The binder, an antibody Fv, covered a largely helical face of an abortive infection protein-like C-terminal domain-containing protein from Bacilli, where hydrophobic patches lay among charged side chains. Nothing here was measured: every structure and outcome is a computational prediction.

Target sequence: MLYLLTDDKKIERIDDYGTVTPQIEKSFEFGNDQILKKILNQAVELYKSPDIQSRKYSVEKLWDAYERLKSYYDLSGGKKHNSINTIINQIAGENEEFLNLLNIEFKALTDYGNKFSIRHSERSQVEISDEQHYDYLFNRCLSLIALALHYLDN

Starting design: VH: QVQLKQSGAELMKPGASVKISCKATGYDFLYYDMEWVKQRPGHGLEWIGEIDPFTGETNYNEKFKGKATLTADTSSNTAYMQLSSLTSEDSAVYYCARLDLYRSPLRSDEDGAFWGQGTSVTVSS VL: DIQLTQSPASLSASVGETVTITCRASGNLNNDLAWYQQKQGKSPQLLVYNAKNAEDGVPSRFSGSGSGTQYSLKINSLQPEDFGNYYCQHFSAYTLTFGGGTKLELK

The two are predicted to dock like this:
Amino acid sequence: MLYLLTDDKKIERIDDYGTVTPQIEKSFEFGNDQILKKILNQAVELYKSPDIQSRKYSVEKLWDAYERLKSYYDLSGGKKHNSINTIINQIAGENEEFLNLLNIEFKALTDYGNKFSIRHSERSQVEISDEQHYDYLFNRCLSLIALALHYLDN
Amino acid sequence: QVQLKQSGAELMKPGASVKISCKATGYDFLYYDMEWVKQRPGHGLEWIGEIDPFTGETNYNEKFKGKATLTADTSSNTAYMQLSSLTSEDSAVYYCARLDLYRSPLRSDEDGAFWGQGTSVTVSS
Amino acid sequence: DIQLTQSPASLSASVGETVTITCRASGNLNNDLAWYQQKQGKSPQLLVYNAKNAEDGVPSRFSGSGSGTQYSLKINSLQPEDFGNYYCQHFSAYTLTFGGGTKLELK
């Protein structure tokens, strides 16, 4: 594991996947949900830490952002499924094959988070023992969130 | 179980400073923001500010900038608030709280709103 | 910054009555609103989060409602233990805001 010292004197790990970039972090500026942006920045700060416990919490924090994203269009506090469909249609437009891919991806990430209780790591019976699995989950979920942010209504 | 235990009551003179502690147990202190709230009799609840213990970053209510200073000691899992240049207007009960309620749904003993027991500060001549 | 106007400031009611406390916001809260009960000499206790979700262990006679800029807490069939102070609270990324409070007293 390679490390760097930031300009503000923090020790950070070098991301093996190279997915967390200044460009993807700039996507957090899209949309009007400042709480979502705060959660995403907190998740990225945890992900960059060399500490393994911080990396576990980075995934939990990112799933908090993911769950908030799914409810973006839920004006009545009702069903997240309707909001998810709006997001998917905004991303895919008339591209039916991409729409189908997004439906599968949102379902997979939601099912994984619920099944393994990823947002409540204290309660999980399944401990992620491989650090590469944390990194994979983080980057997969972040990529979907970053994509969706470009298409959200202001 | 999540608990926030605050330091005891303080009787202070005008112009002094006081430092209130809030010791966190039952959760991972670094990964949740800590809020500070003022309550004067008859004035309800006023938010003072918050601190992110992982980064040390703070956000203050403009009314309390220059009055309150928030810090966190990660080695002891303790948050601190210092009040400076005390006046009678600073006589109140002060709470620390972990109020992360935008998580949905609340699913564990670590979720929800948790408040300290309060610290009474009385400023008298 | 969001301002919360809570009404009424005080309310007298009898056991068994139904009461409603309101919280009006200066801007859209997106249901990022909580309700607290505070009894004399105690810390606030969460009743409702996300505008409508009851906290575990909160009696079913408490319910939250509303959206946008107007929210309410309803208490059906008041019990003796329900008297005290009630506060709404909004969360934003950079600030938290409390309503002015409602004192609920036994008539």

Binder residues are marked HC (heavy chain) or LC (light chain) and numbered sequentially along each; unmarked residues are the target's. Initially, HC Tyr31 lay against Leu46, Gln53, Ser54 and Tyr57, and HC Tyr102 covered Ile35 and Ile39. HC Asp33 and HC Glu50 paired with Lys38, and LC Asp32 with Arg68. Each variant was compared with the template, the best design so far.

HC Asp52Leu + HC Ser108Ala was predicted to stabilize the complex. In CDR-H2, leucine rested against Gln42, which aspartate had only grazed, while the CDR-H3 alanine gave up serine's contacts with His120 and Arg123. Added packing may have helped, but neither mutation was tested alone. This became the template.

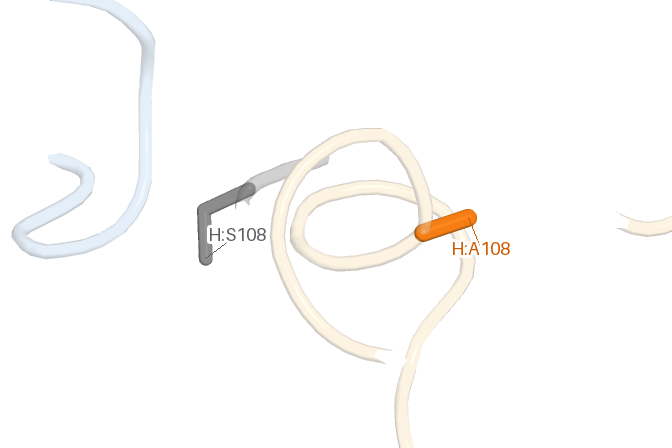
HC Ser108Ala, with the old binder overlaid on the new pose, the old side chain gray and the new orange; target residues, blue in close-ups, are too distant to appear here. These views use one predicted model apiece and draw its polar contacts as dashes; a bond that most other predictions lack is treated as absent in the text.

HC Tyr31Trp + LC Asp32Asn + LC Ser92Tyr brought a large predicted loss. The pose shifted, and the CDR-H1 tryptophan left Leu46, Gln53 and Ser54 for Glu60, Lys61 and His120, plausibly because it was too bulky and lacked tyrosine's hydroxyl. In CDR-L1, the Arg68 salt bridge became a neutral hydrogen bond, while the CDR-L3 tyrosine reached Gln34.

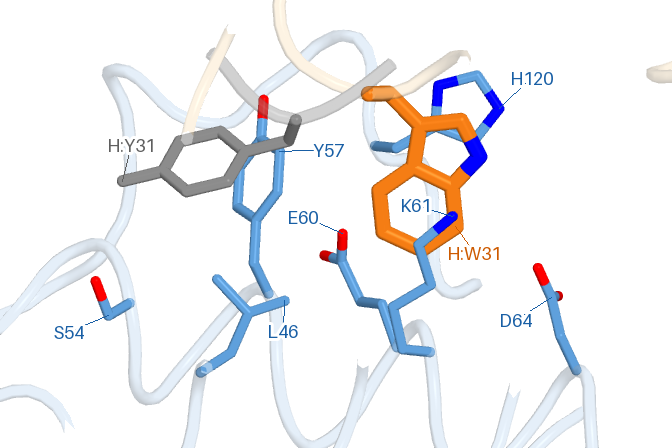
HC Tyr31Trp among Leu46, Ser54, Tyr57, Glu60, Lys61 and His120.

With HC Leu52Asp + HC Asp109Pro + LC Asp32Tyr, predicted affinity fell sharply. Packing against Gln42 faded, and the tyrosine met Arg68 through packing and a hydrogen bond instead of a salt bridge. HC position 109 made no lasting contact either way, though proline could have constrained CDR-H3, where HC Arg107 lost touch with Glu60.

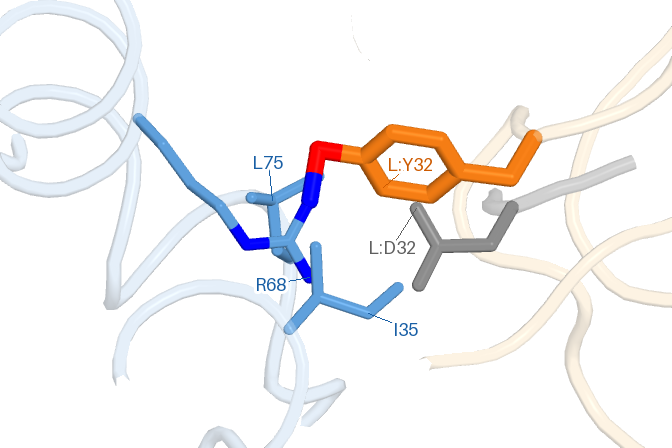
LC Asp32Tyr near Ile35, Arg68 and Leu75.

HC Tyr27Arg + HC Phe54Gln + HC Ser104Asp was expected to reduce affinity. In a shifted pose, the CDR-H1 arginine paired with Glu60, but the CDR-H2 glutamine traded phenylalanine's cover of Leu46, Ser49 and Ser54 for a hydrogen bond to Glu45. The CDR-H3 aspartate bridged to Arg119 yet sat beside Asp64 and Glu67, where neutral serine had hydrogen-bonded to Asp64. Repulsion and lost packing probably outweighed the new salt bridges.

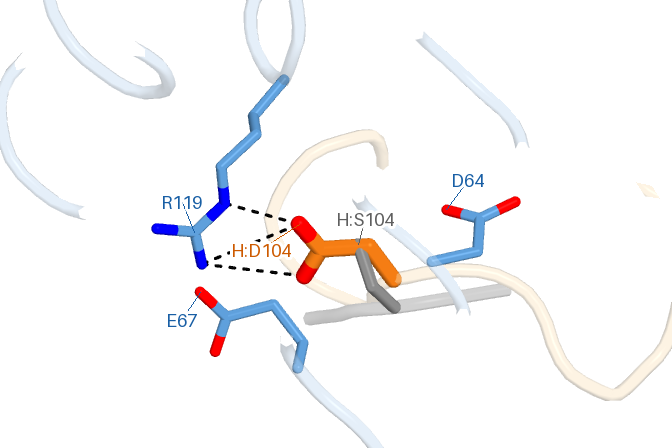
HC Ser104Asp with Asp64, Glu67 and Arg119.

HC Tyr27Met + HC Tyr32Ile + HC Asp33Arg, all in CDR-H1, was predicted to destabilize the complex severely and yielded no reliable model. HC Tyr27 had made no regular contact, but HC Tyr32 had leaned on Tyr57 and hydrogen-bonded to Glu60. Isoleucine could not supply that bond, and arginine may have been repelled by Lys38.

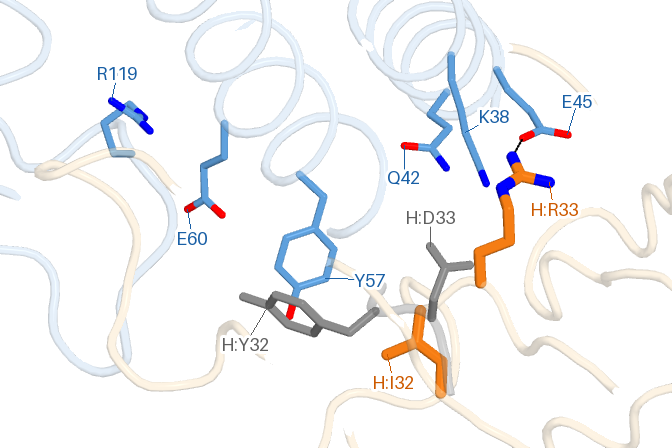
HC Tyr32Ile + HC Asp33Arg, with Lys38, Gln42, Tyr57 and Glu60.

HC Tyr31Gly + HC Arg107Gly + HC Asp111Asn was predicted to bind far more weakly, and its placement was uncertain. The glycines removed the ring beside Leu46 and Tyr57 and the CDR-H3 salt bridge to Asp64. Those losses seemed likelier causes than the change at HC Asp111, which had no persistent partner.

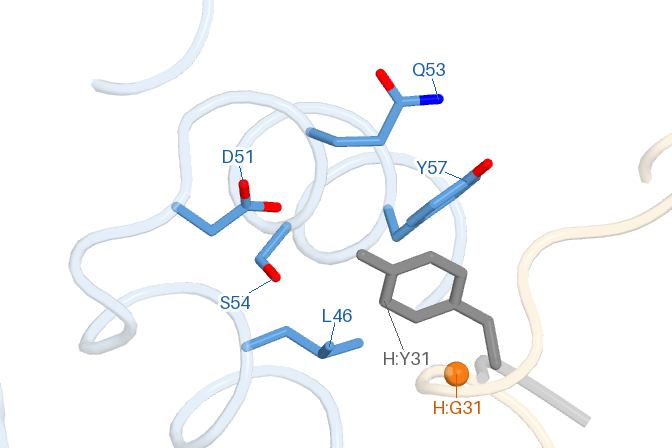
HC Tyr31Gly near Leu46, Gln53, Ser54 and Tyr57.

Predicted affinity dropped steeply for HC Tyr32Asp + HC Phe54Lys + LC Asn31Glu, which could not be docked with confidence. Charges replaced the rings that had covered Tyr57 and Leu46, presumably sacrificing packing, and the aspartate may also have repelled Glu60. LC Asn31, in CDR-L1, had not engaged the target.

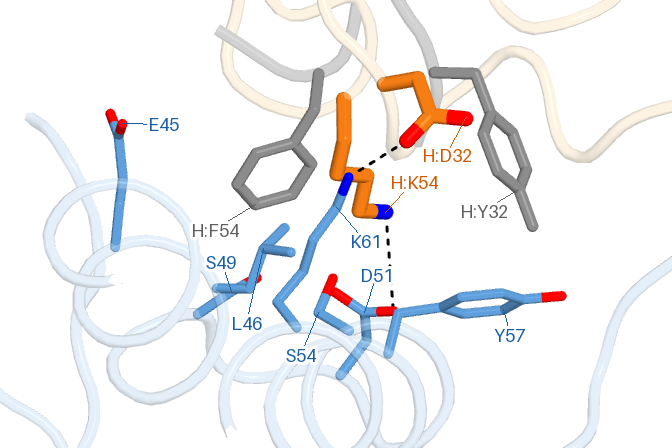
HC Phe54Lys + HC Tyr32Asp, with Glu45, Leu46, Ser54 and Tyr57.

LC Asp32Tyr + LC Tyr94Phe gave a large predicted loss, with no dependable pose. The first mutation removed the Arg68 salt bridge, and the second took a hydroxyl from a CDR-L3 residue that had no stable target contact.

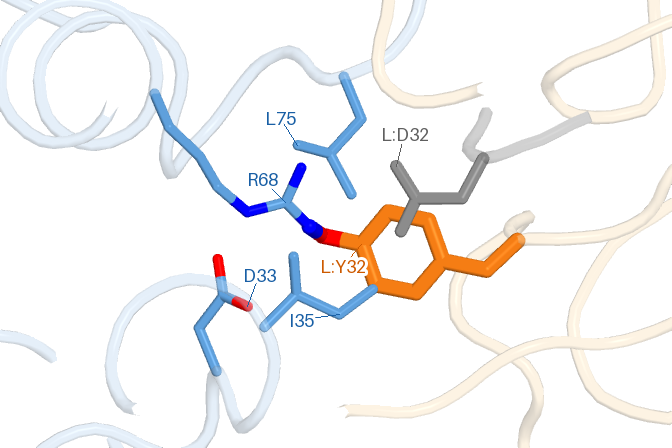
LC Asp32Tyr near Asp33, Ile35, Arg68 and Leu75.

LC Asp32Tyr + LC Tyr94Phe + LC Thr95Pro was expected to enhance affinity. LC Tyr32 lay against Arg68, while LC Phe94 now met Ile35 and Lys38 and hydrogen-bonded to Gln34 through its backbone. HC Asp33 also regained its bonds to Lys38 and Gln42. Only the proline distinguished this from the preceding variant, so it made the difference in this background. Having no contact itself, it probably shaped CDR-L3 to present the phenylalanine. All three mutations were carried forward.

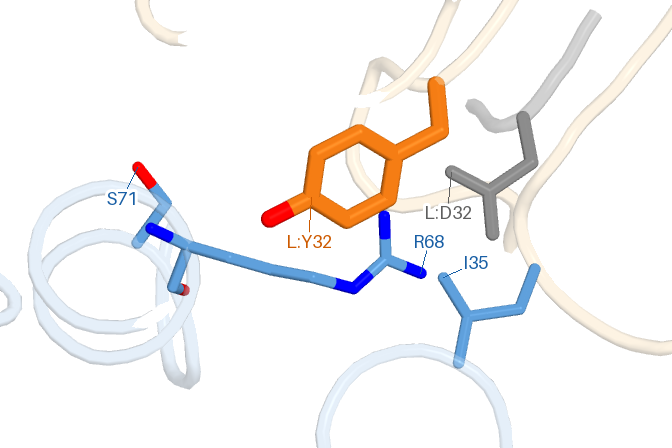
LC Asp32Tyr with Ile35, Arg68 and Ser71.

HC Tyr102Leu + HC Arg103Gly + LC Lys52Tyr left predicted affinity essentially unchanged. In CDR-H3, leucine kept Ile39 but lost Ile35 and Lys38, and glycine replaced an arginine that had merely brushed Asp64. The CDR-L2 tyrosine reached Gly77, perhaps compensating. The template stayed.

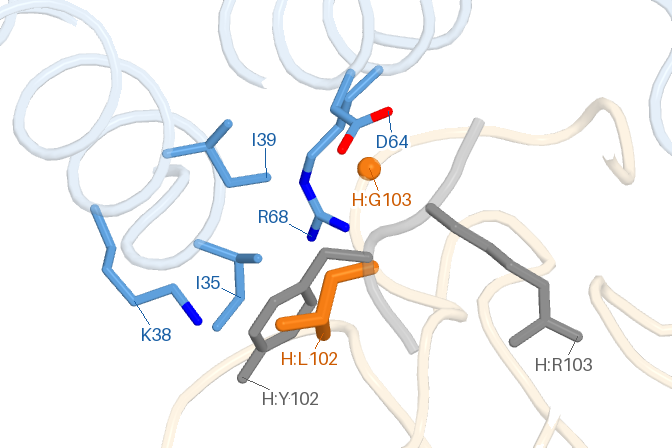
HC Tyr102Leu + HC Arg103Gly, with Ile35, Lys38, Ile39 and Asp64.

HC Leu106Gly + LC Ser92Met + LC Ala93Phe produced no clear predicted gain or loss and was not kept. Glycine surrendered CDR-H3 packing against Glu67, Gly113 and Asn114. In CDR-L3, methionine preserved a backbone hydrogen bond to Arg68, which needs no particular side chain, and phenylalanine only skimmed the target.

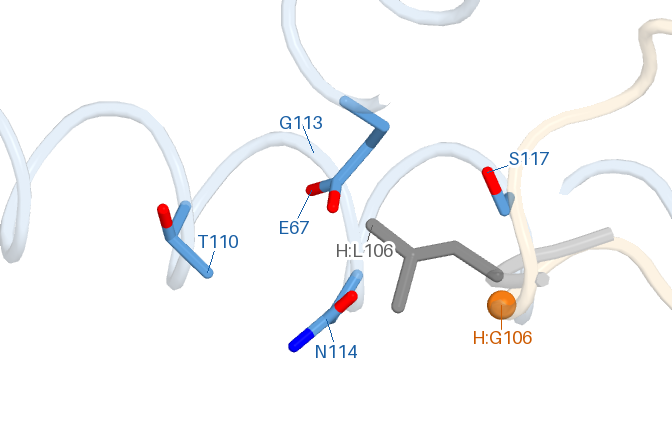
HC Leu106Gly near Glu67, Gly113 and Asn114.

HC Leu106Pro + LC Tyr32Gln was predicted to bind about as tightly as the template, which was retained. Most of the leucine's packing again vanished, suggesting it was dispensable. Glutamine hydrogen-bonded to Arg68 in place of the ring's packing, so that site apparently accepted either interaction.

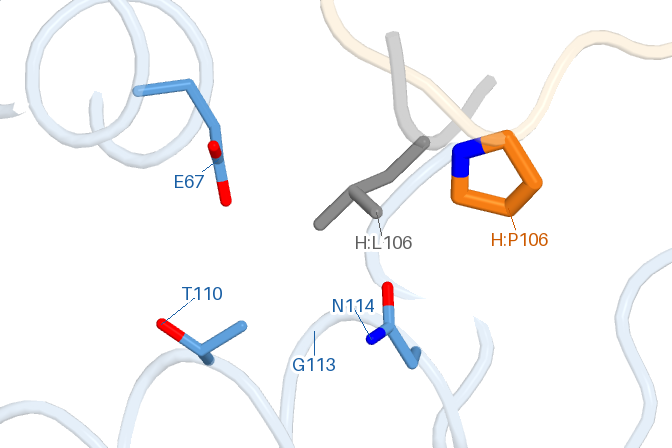
HC Leu106Pro near Glu67, Gly113 and Asn114.

Predicted affinity rose with HC Leu30Lys + HC Leu52Asp + HC Pro105Glu. The restored aspartate now hydrogen-bonded to Gln42, and the CDR-H1 lysine just reached the oppositely charged Asp51. The CDR-H3 glutamate found no partner, but nearby HC Ser104 added a hydrogen bond to Asp64 and HC Arg107 reached Arg119. No single mutation could be credited, and the set became the template.

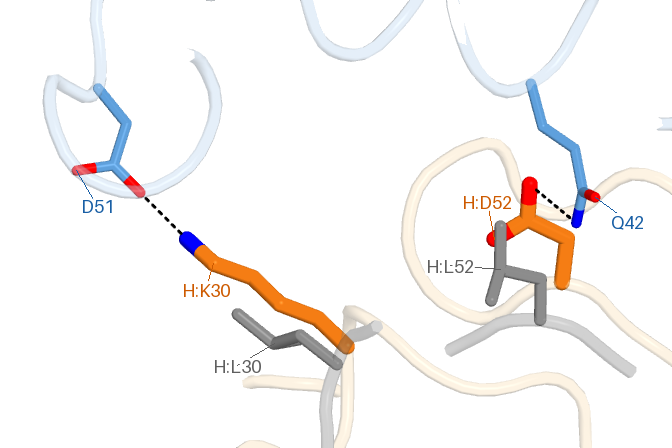
HC Leu52Asp + HC Leu30Lys, with Gln42 and Asp51.

HC Tyr102Asp + LC Asn30Lys caused a steep predicted loss and left the pose unresolved. Aspartate put a charge where the ring had covered Ile35 and Ile39, likely a harsher change than the earlier leucine. The CDR-L1 lysine also replaced an asparagine hydrogen-bonded to the Ser71 backbone.

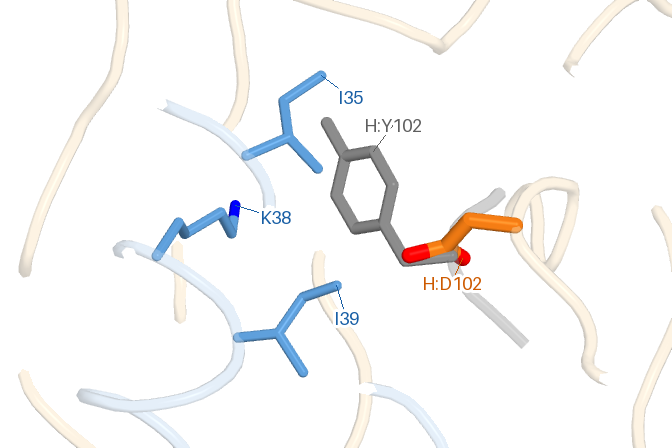
HC Tyr102Asp, overlaid on the earlier design's pose, with Ile35, Lys38 and Ile39.

HC Arg107Asn + LC Asn28Lys + LC Ser92Val was predicted to bind more weakly. Asparagine forfeited salt bridges to Glu60 and Asp64, and HC Ser104 lost its hold on Asp64 and Glu67, together a plausible cause. The CDR-L1 lysine also lost contact with Leu75, whereas valine kept the backbone bond to Arg68.

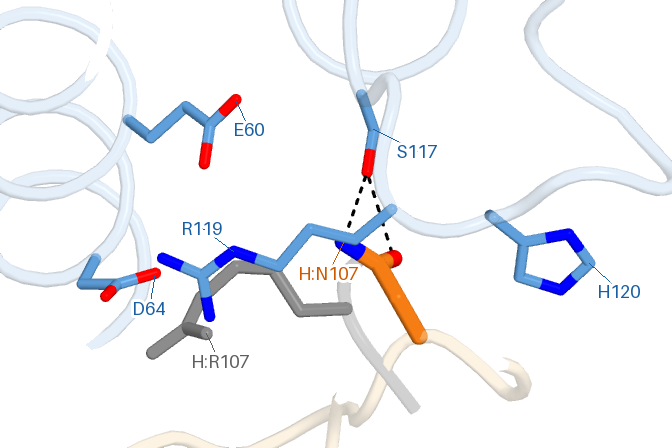
HC Arg107Asn with Glu60, Asp64, Arg119 and His120.

The best design overall was therefore the template carrying HC Leu30Lys + HC Pro105Glu + HC Ser108Ala + LC Asp32Tyr + LC Tyr94Phe + LC Thr95Pro. It was predicted to bind far more tightly than the start, through a confidently modelled interface.

Final design: VH: QVQLKQSGAELMKPGASVKISCKATGYDFKYYDMEWVKQRPGHGLEWIGEIDPFTGETNYNEKFKGKATLTADTSSNTAYMQLSSLTSEDSAVYYCARLDLYRSELRADEDGAFWGQGTSVTVSS VL: DIQLTQSPASLSASVGETVTITCRASGNLNNYLAWYQQKQGKSPQLLVYNAKNAEDGVPSRFSGSGSGTQYSLKINSLQPEDFGNYYCQHFSAFPLTFGGGTKLELK

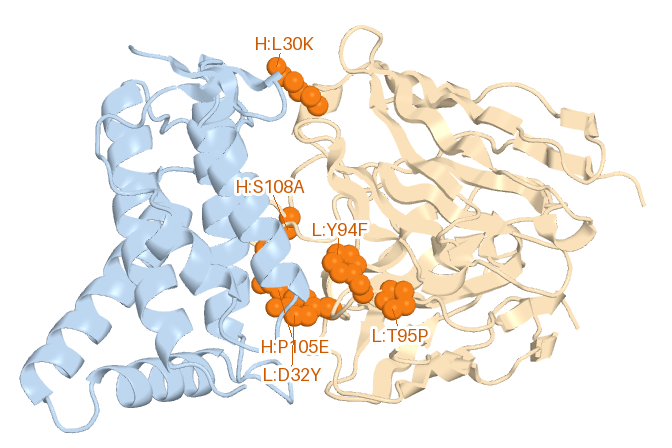
The whole final complex, with the target pale blue, the binder pale orange and side chains that differ from the start as orange spheres.

Although most evidence came from combined mutations, the predictions favored aromatic cover for the Leu46, Ser54 and Tyr57 patch, supplied by HC Tyr31, HC Tyr32 and HC Phe54. Ile35 and Ile39 suited a hydrophobic side chain at HC 102, joined at Ile35 by LC Phe94 with LC Pro95 behind it. Lys38 was matched by acidic HC Asp33 and HC Glu50, and the acidic Glu60, Asp64 and Glu67 stretch by HC Arg107 and neutral HC Ser104. There was more latitude at HC 106, and Arg68 accepted tyrosine or glutamine at LC 32 once the proline was present. The models argued against enlarging or removing the HC Tyr31 ring, putting charges on the hydrophobic patches, and placing like charges beside Lys38 or Asp64.